Side-chain substitutions in a minibinder against an integrase zinc-binding domain-containing protein

The target was an integrase zinc-binding domain-containing protein from Araneus ventricosus.

Target sequence: METDISVEALTMTTEDRWSLSEIQKAKLRDPDIRPILKMKLNSADRPSWQEIARESPSTKRYWALWNSLYLKGVLYRKWESNDGGFYRRQLILPKSRIQEVLRETHDNTIGRHSGVMKTLRKTRERFYWDRLRADAQCVISAI

Starting binder sequence: QTALERLQRASKDLLDFIQELEEDSDDDDDDEEVIEELREEYQAFQKRAREAEAGSSASSSSSSQ

Structure prediction before any mutation:
């Protein structure tokens, strides 16, 4: 356990220092995250598929993850490895922060030709959003 | 029939959504349990749609099998 968790955590990034208040404000302005926040505040039970029929594709993807989403000041996703031996707490990242996080993570990542995959893996240690892989490919290929 | 049409559309939309999730899965972010839960919900919608369709057919039913 001791060597696993400390490598990425010891490599501090600016996203570790973000104010939770600023992140919550950004989430409330995000049209895809705000409906999930309202749903979680209103009920412990996931709304039915029909109740969310008019929501955006991104909101539906967050809705699908309902049992792994939780509020602890801000919205997080609990991810568990397939073998159940490893867990991540992923901050649900508002769209306004995506490019900043991806660029900073890429700049702090060693490796040139596998930069997209390594950046994606490091980003997933701390963050989640519905189009993470696609955004990582797009942002990093433009660099 | 508005109610039947809503159930059929909801069922089709959910199937399309599940297929999109399956296409986007990868090694590091695979949500197999989520996909299976949604497939169960899809089957429930399909059952409801078949029951609504049978109820509609029953009013004009004849055994032409």
């Amino acid at each position: 356990m001791e060597t696993d968790i400390s490598v990425e955590a010891l490599t501090m990034t600016t996203e570790d220092r973000w104010s939770l208040s600023e992140i919550q404000k950004a989430k409330l302005r995000d049209p895809d995250i705000r409906p999930i926040l309202k749903m979680k505040l209103n009920s412990a039970d996931r709304p039915s598929w029909q109740e969310i029929a008019r929501e955006s594709p991104s909101t539906k993807r967050y809705w699908a993850l309902w049992n792994s989403l939780y509020l602890k000041g801000v919205l997080y996703r609990k991810w568990e490895s397939n073998d159940g031996g490893f867990y991540r707490r992923q901050l649900i990242l508002p769209k306004s922060r995506i490019q900043e996080v991806l660029r900073e993570t890429h700049d702090n990542t060693i490796g040139r030709h596998s930069g997209v995959m390594k950046t994606l893996r490091k980003t997933r240690e701390r963050f989640y959003w519905d189009r993470l892989r696609a955004d990582a490919q797009c942002v990093i290929s433009a660099i | 029939q508005t109610a039947l049409e809503r159930l059929q559309r909801a069922s089709k939309d959910l199937l399309d959504f599940i297929q999109e999730l399956e296409e986007d899965s990868d090694d590091d972010d695979d949500d197999e349990e989520v996909i299976e839960e949604l497939r169960e919900e899809y089957q429930a919608f399909q059952k409801r749609a078949r029951e609504a369709e049978a109820g509609s057919s029953a009013s004009s039913s004849s055994s032409s099998q």

All structures and outcomes described here were computed rather than measured, and may not reflect real binding.

1. Relative to the starting binder, changing leucine 14 to valine and isoleucine 35 to leucine was predicted to favor complex formation. In the first helix, Val14 still rested against target Trp49, while position 35, in the second, made no stable contact before or after. The binder shifted: its Phe17 exchanged target Ala64 for Pro57, and its Asp30 gained salt bridges to target Arg77 and Arg124, although a hydrogen bond to Trp49 and a salt bridge to target Arg61 disappeared. Neither substitution could be credited alone, and both were carried forward.

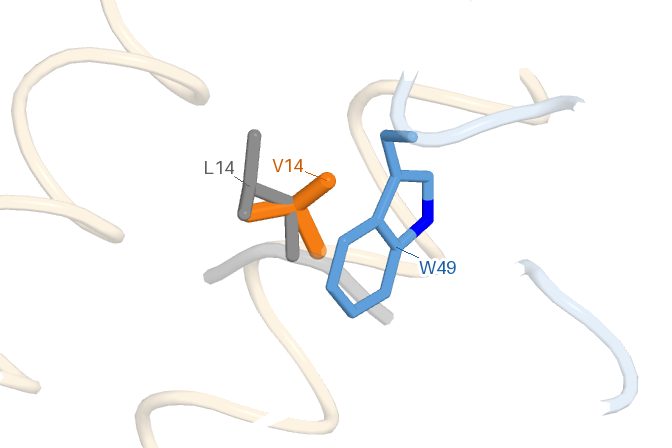
Leucine 14 to valine beside target Trp49, with the old side chain gray, the new one orange and target residues blue. Throughout, dashed lines are the polar contacts of just the one model drawn; the description keeps to bonds found in a majority of the models.

2. The binder carrying leucine 21 to tyrosine and valine 34 to serine fell far short of the running best in predicted binding. Leu21 had lain against target Arg61, and Val34 against target Arg61, Ala64 and Leu65. No reliable complex emerged, so the cause was uncertain, but a small polar serine would probably cover this patch poorly.

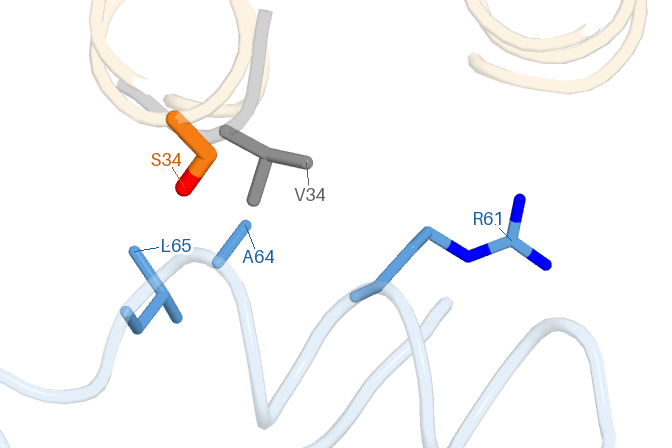
Valine 34 to serine, superimposed on the earlier pose, with target Arg61, Ala64 and Leu65.

3. Where arginine 6 was changed to tyrosine and glutamate 41 to glutamine, predicted affinity slipped. Arg6 had only grazed target Gln50, and tyrosine found no lasting partner. Gln41 stayed against target Trp63 but lost glutamate's contact with target Trp49 and its salt bridge to target Arg46. Since glutamine is similar in size but neutral, the missing charge was a plausible cause.

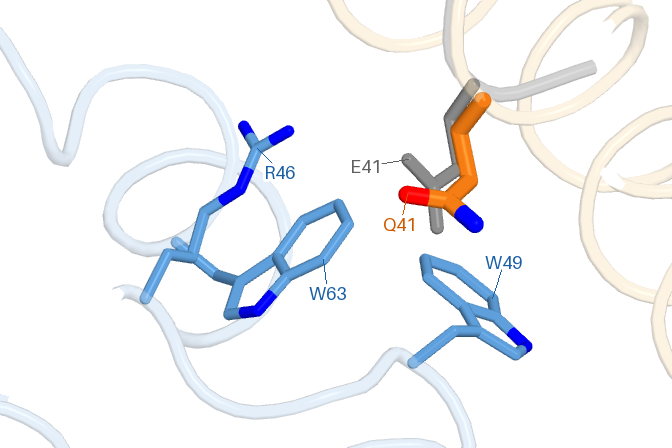
Glutamate 41 to glutamine, with target Arg46, Trp49 and Trp63.

4. Modelled engagement of the target by the variant with valine 34 to tryptophan and glutamate 37 to tryptophan waned sharply. Both original residues had touched target Ala64, and Glu37 had paired with target Arg46. The variant could not be placed with confidence, perhaps because two bulky rings on one helical face crowded a closely fitting surface.

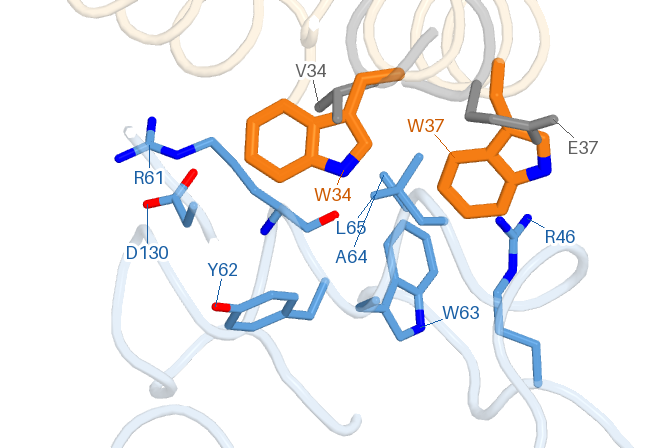
Valine 34 and glutamate 37 to tryptophan, superimposed on the earlier pose, with target residues including Arg46, Arg61, Ala64 and Leu65.

5. Aspartate 13 to serine with valine 34 to isoleucine gave essentially no change from the running best in predicted binding. Ser13 preserved the hydrogen bond to target Trp49, though not aspartate's packing, and Ile34 covered target Arg61, Ala64 and Leu65 as valine had. Each apparently conserved the relevant chemistry, but the variant was not adopted.

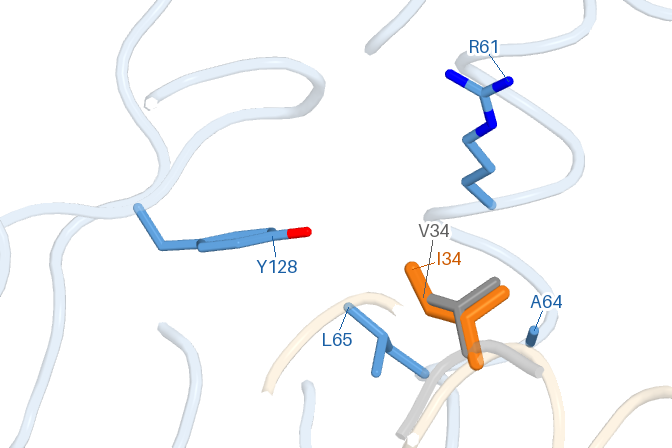
Valine 34 to isoleucine, with target Arg61, Ala64, Leu65 and Tyr128.

6. Relative to the running best, leucine 38 to tryptophan with phenylalanine 45 to leucine was predicted to strongly disfavor complex formation. Leu38 had fitted against target Trp49, Trp63 and Ala64, and Phe45 against target Trp49 and Gln50. No dependable arrangement was found. Enlarging one side chain while shrinking the other may have spoiled the fit around Trp49, even though both remained hydrophobic.

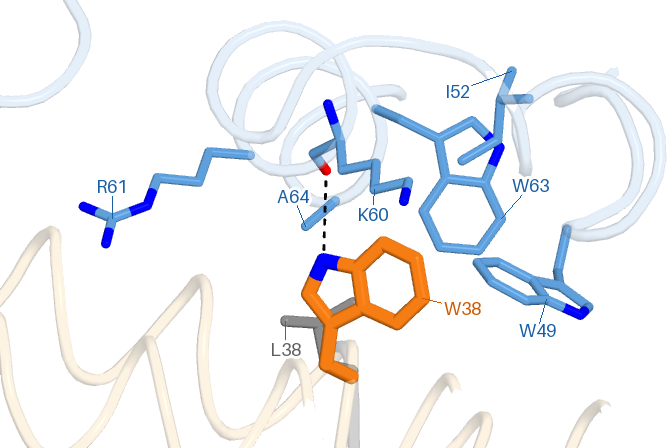
Leucine 38 to tryptophan, with target residues including Trp49, Trp63 and Ala64.

7. The binder carrying aspartate 28 to alanine and glutamate 41 to proline underperformed the running best in modelled binding. The respective salt bridges to target Arg124 and Arg46 vanished, and binder positions 38 and 41 both lost target Trp49. Proline, which lacks a backbone amide hydrogen, may also have distorted the second helix. New contacts from binder Asp26 to target Arg131, Leu132 and Arg133 evidently did not compensate.

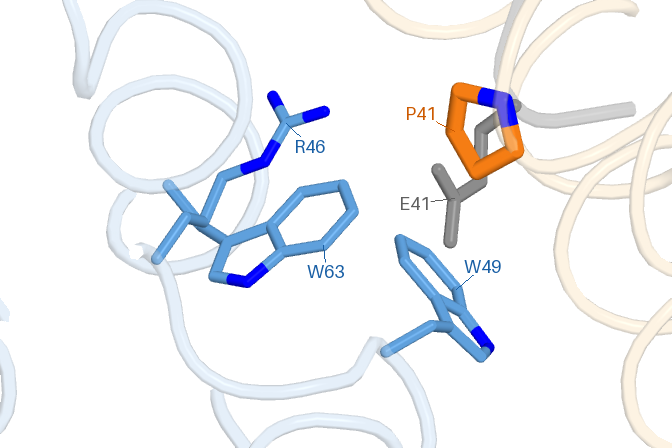
Glutamate 41 to proline, with target Arg46, Trp49 and Trp63.

8. Where aspartate 28 was changed to glutamate and valine 34 to isoleucine, predicted affinity climbed. Ile34 kept valine's partners, while binder positions 28 and 30 lost their salt bridges to target Arg124, and binder Leu21 left target Arg61. In the binder's loop, however, Asp24 gained a salt bridge to target Arg131, and Asp26 settled against that arginine and hydrogen-bonded to the backbone of target Leu132. Better seating of the loop may explain the gain. Both substitutions entered the running best.

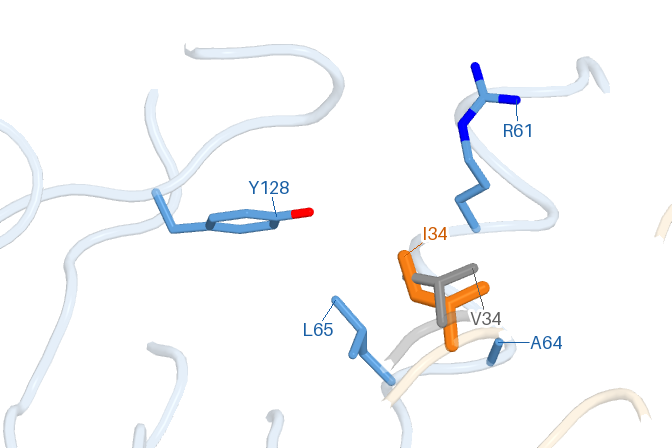
Valine 34 to isoleucine, beside target Arg61, Ala64, Leu65 and Tyr128.

9. Predicted engagement by the variant with alanine 10 to asparagine and aspartate 30 to proline fell steeply. Ala10 had touched target Gln50, while Asp30 had paired with target Arg77 and leaned on target Tyr128. The resulting complex was too uncertain to interpret, although proline removed a charge and could have strained the early part of the second helix.

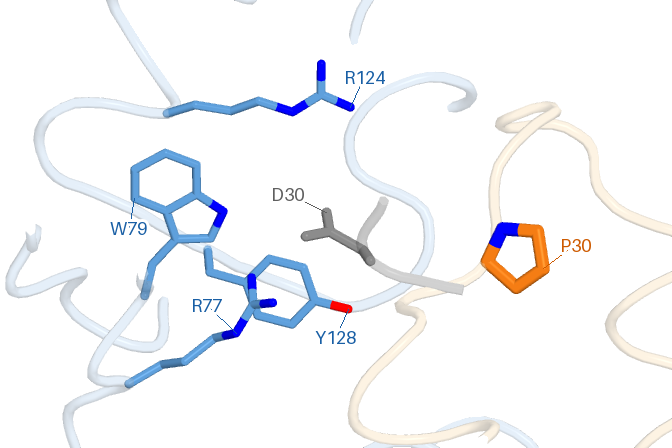
Aspartate 30 to proline, superimposed on the earlier pose, with target Arg77, Trp79, Arg124 and Tyr128.

10. Aspartate 13 to isoleucine with aspartate 30 to glutamine marked a large regression from the running best in computed binding. No trustworthy placement was obtained. Isoleucine's side chain cannot hydrogen-bond to target Trp49, nor can glutamine form a salt bridge with target Arg77, so either loss might have contributed.

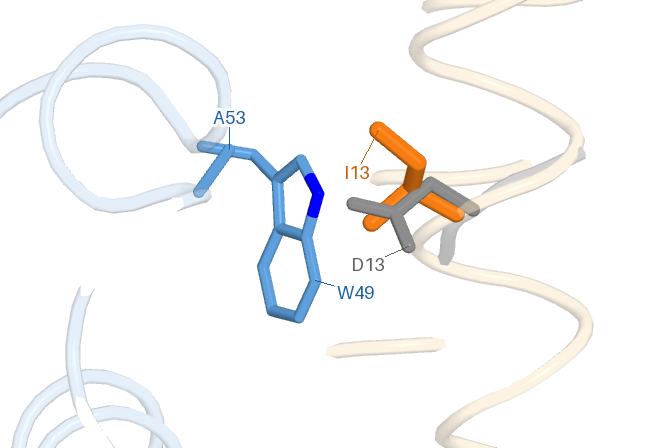
Aspartate 13 to isoleucine, superimposed on the earlier pose, with target Trp49 and Ala53.

11. Relative to the running best, aspartate 26 to lysine with isoleucine 34 to alanine was expected to greatly disfavor complex formation. Asp26 had paired with target Arg131 and hydrogen-bonded to the target backbone at Leu132, Arg133 and Ala134. Lysine held none of these, plausibly because the arginines repelled it. The shorter Ala34 reached only target Leu65, giving up Arg61 and Ala64.

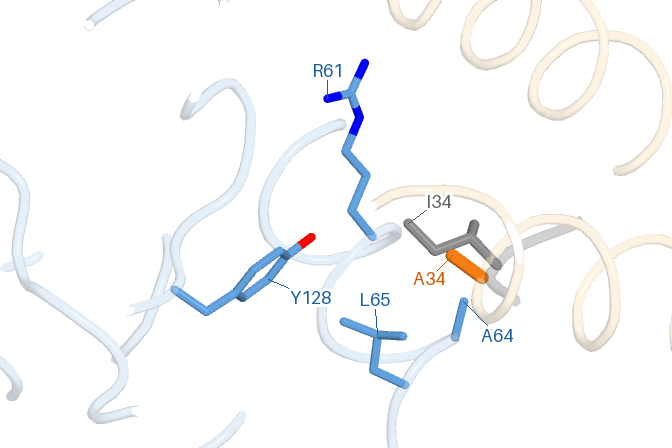
Isoleucine 34 to alanine, with target Arg61, Ala64, Leu65 and Tyr128.

12. The binder carrying aspartate 13 to glycine and aspartate 30 to proline trailed far behind the running best in predicted binding. Position 13 let go of target Trp49, and position 30 of target Arg77 and Tyr128. The binder moved, its Phe17 leaving target Pro57 and meeting Trp63 and Ala64. Glycine and proline both tend to destabilize helices, which may have compounded the lost contacts.

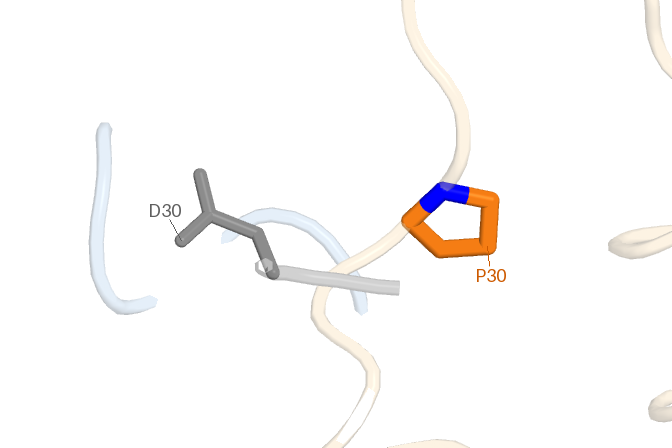
Aspartate 30 to proline, with the old binder superimposed on the new pose.

13. Where alanine 10 was changed to asparagine and glutamate 37 to serine, predicted affinity was roughly preserved. Asn10 still touched target Gln50. Ser37 replaced the salt bridge to target Arg46 with a hydrogen bond and added another to the backbone of target Ala64, perhaps offsetting the lost charge. The variant was not kept, but its tolerance of Asn10 implicated the proline in variant 9.

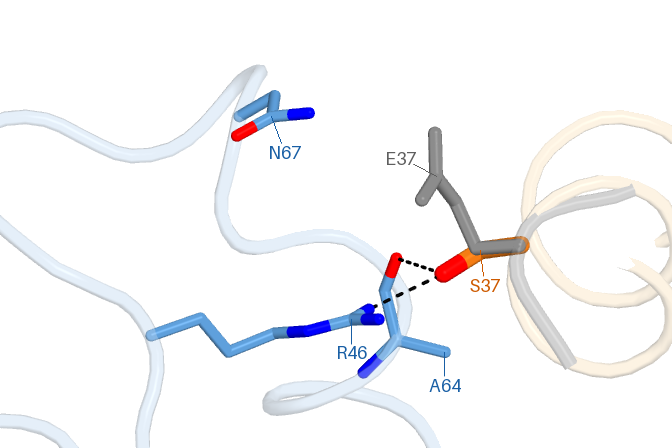
Glutamate 37 to serine, with target Arg46, Ala64 and Asn67.

14. Modelled engagement by the variant with arginine 6 to tryptophan and glutamate 37 to serine persisted essentially unchanged. Ser37 repeated its hydrogen bonds, Trp6 lay against target Gln50 where arginine had only brushed it, and binder Asp30 regained its salt bridge to target Arg124. These added contacts brought no evident net benefit, and the running best stood.

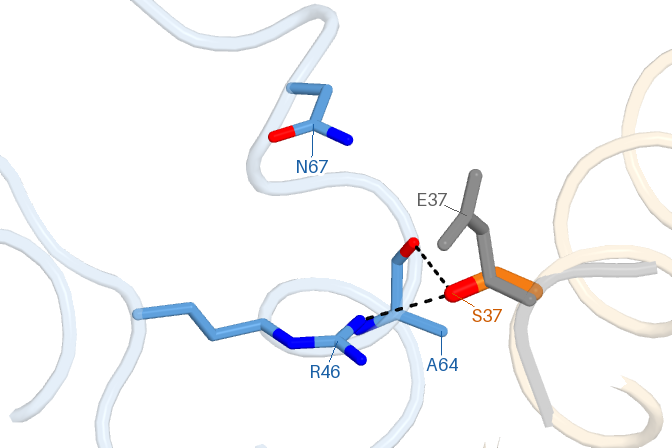
Glutamate 37 to serine, beside target Arg46, Ala64 and Asn67.

15. Valine 14 to isoleucine with aspartate 27 to arginine produced a large regression in predicted binding. Ile14 still met target Trp49, but Arg27 lost the salt bridge to target Arg124 and merely skimmed target Arg133. Binder Asp24 and Asp26 also lost contacts with target Arg131, although binder Glu28 picked up Arg124. A positive charge among these arginines probably unsettled the loop.

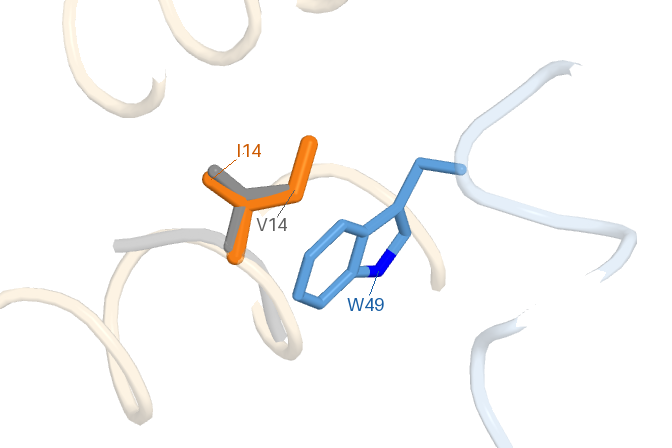
Valine 14 to isoleucine, with target Trp49.

16. Relative to the running best, aspartate 26 to glutamine with glutamate 37 to tryptophan was predicted to disfavor complex formation. Aspartate's network gave way to a hydrogen bond from the Gln26 backbone to target Arg133, suggesting that a longer, neutral side chain suited the site poorly. Trp37 lay against target Ala64 and Asn67 but forfeited the salt bridge to target Arg46.

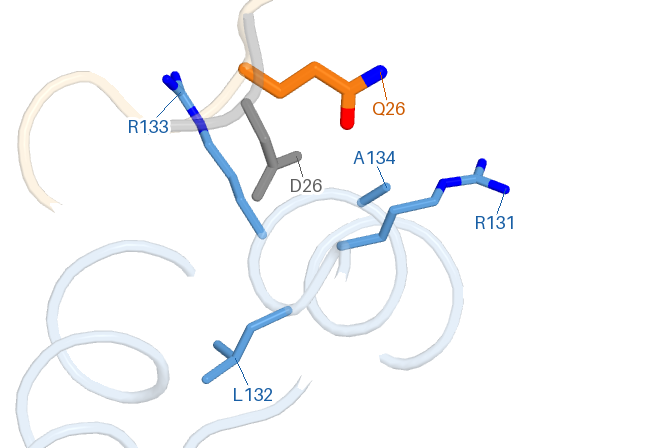
Aspartate 26 to glutamine, with target Arg131, Leu132, Arg133 and Ala134.

17. The binder carrying aspartate 13 to valine and valine 14 to leucine greatly underperformed the running best in computed binding. Leu14, the starting residue, maintained contact with target Trp49, but Val13 lost the hydrogen bond and barely reached that tryptophan, from which binder Leu38 also separated. Only serine had been tolerated at position 13, hinting at a need for hydrogen bonding, although no substitution there was tested alone.

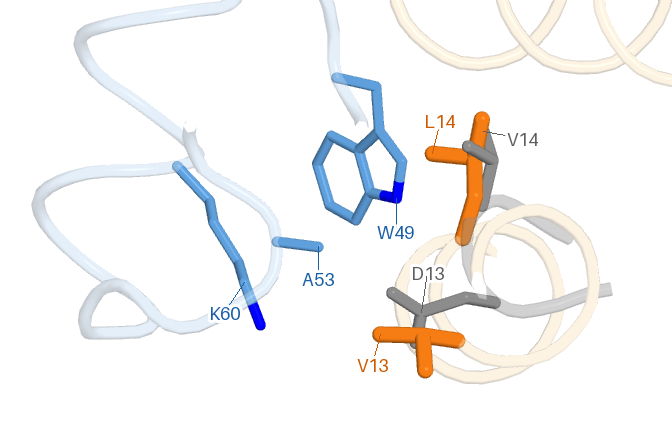
Aspartate 13 to valine and valine 14 to leucine, with target Trp49, Ala53 and Lys60.

18. Predicted engagement by the variant with aspartate 27 to valine and glutamate 33 to phenylalanine weakened severely. Val27 lost target Arg124, and the binder's loop shed contacts with target Arg131. Phe33 remained against target Leu65 but lacked glutamate's hydrogen bond to target Ser68 and salt bridge to target Arg77. Hydrophobic side chains appeared to be poor replacements for acids on this basic surface.

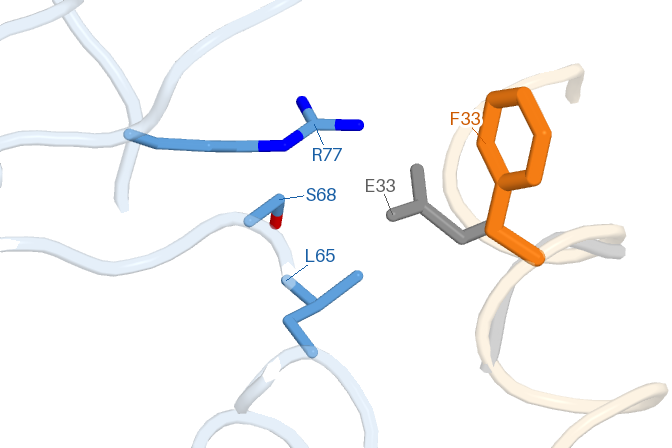
Glutamate 33 to phenylalanine, with target Leu65, Ser68 and Arg77.

19. Phenylalanine 17 to leucine with arginine 48 to asparagine was a large regression from the running best in predicted binding. Leu17 retained target Trp49, Pro57 and Lys60 but no longer reached Arg61, and binder Asp13 and Leu38 lost interactions with Trp49. Because binder Arg48 had made only glancing contact with target Gln50, loss of the aromatic ring was the likelier cause.

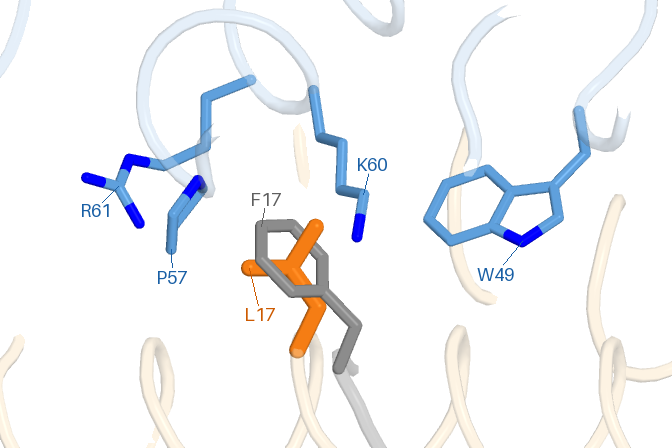
Phenylalanine 17 to leucine, with target Trp49, Pro57, Lys60 and Arg61.

The best design overall was variant 8, which combined leucine 14 to valine, aspartate 28 to glutamate, valine 34 to isoleucine and isoleucine 35 to leucine. It was predicted to bind far better than the starting binder, with a confidently modelled interface.

Final binder sequence: QTALERLQRASKDVLDFIQELEEDSDDEDDDEEILEELREEYQAFQKRAREAEAGSSASSSSSSQ

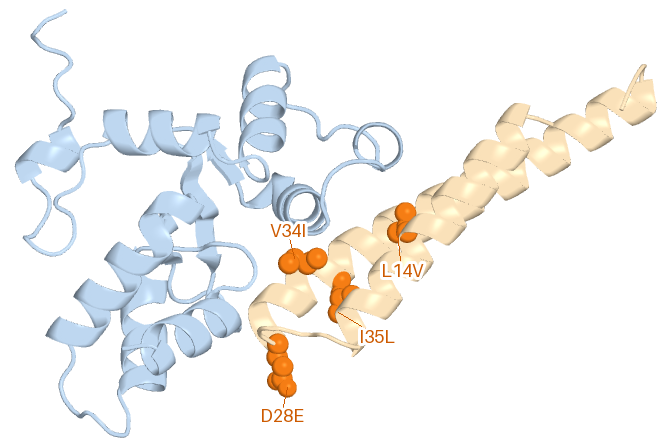
The final complex, with the target pale blue, the binder pale orange and side chains that differ from the start as orange spheres.

The predictions favored, first, close hydrophobic packing from both helices. Binder Val14, Phe17, Leu38 and Phe45 gathered around target Trp49, supported by a small hydrogen-bonding residue at position 13. A branched aliphatic residue, isoleucine or valine, suited position 34 against target Arg61, Ala64 and Leu65.

Second, they favored acids facing the target's arginines: binder Asp24 and Asp26 at Arg131, Asp27 at Arg124, Asp30 and Glu33 at Arg77, and Glu41 at Arg46. Binder positions 6 and 10 appeared more permissive, and position 37 accepted serine, which kept a polar link to Arg46.

The predictions disfavored positive charges at binder positions 26 and 27, removal of the acids at 26, 27, 30, 33 or 41, proline or glycine within the helices, nonpolar residues at 13, and marked size changes at 17, 34, 38 or 45. Because every variant carried two substitutions, these preferences remained inferences from paired changes.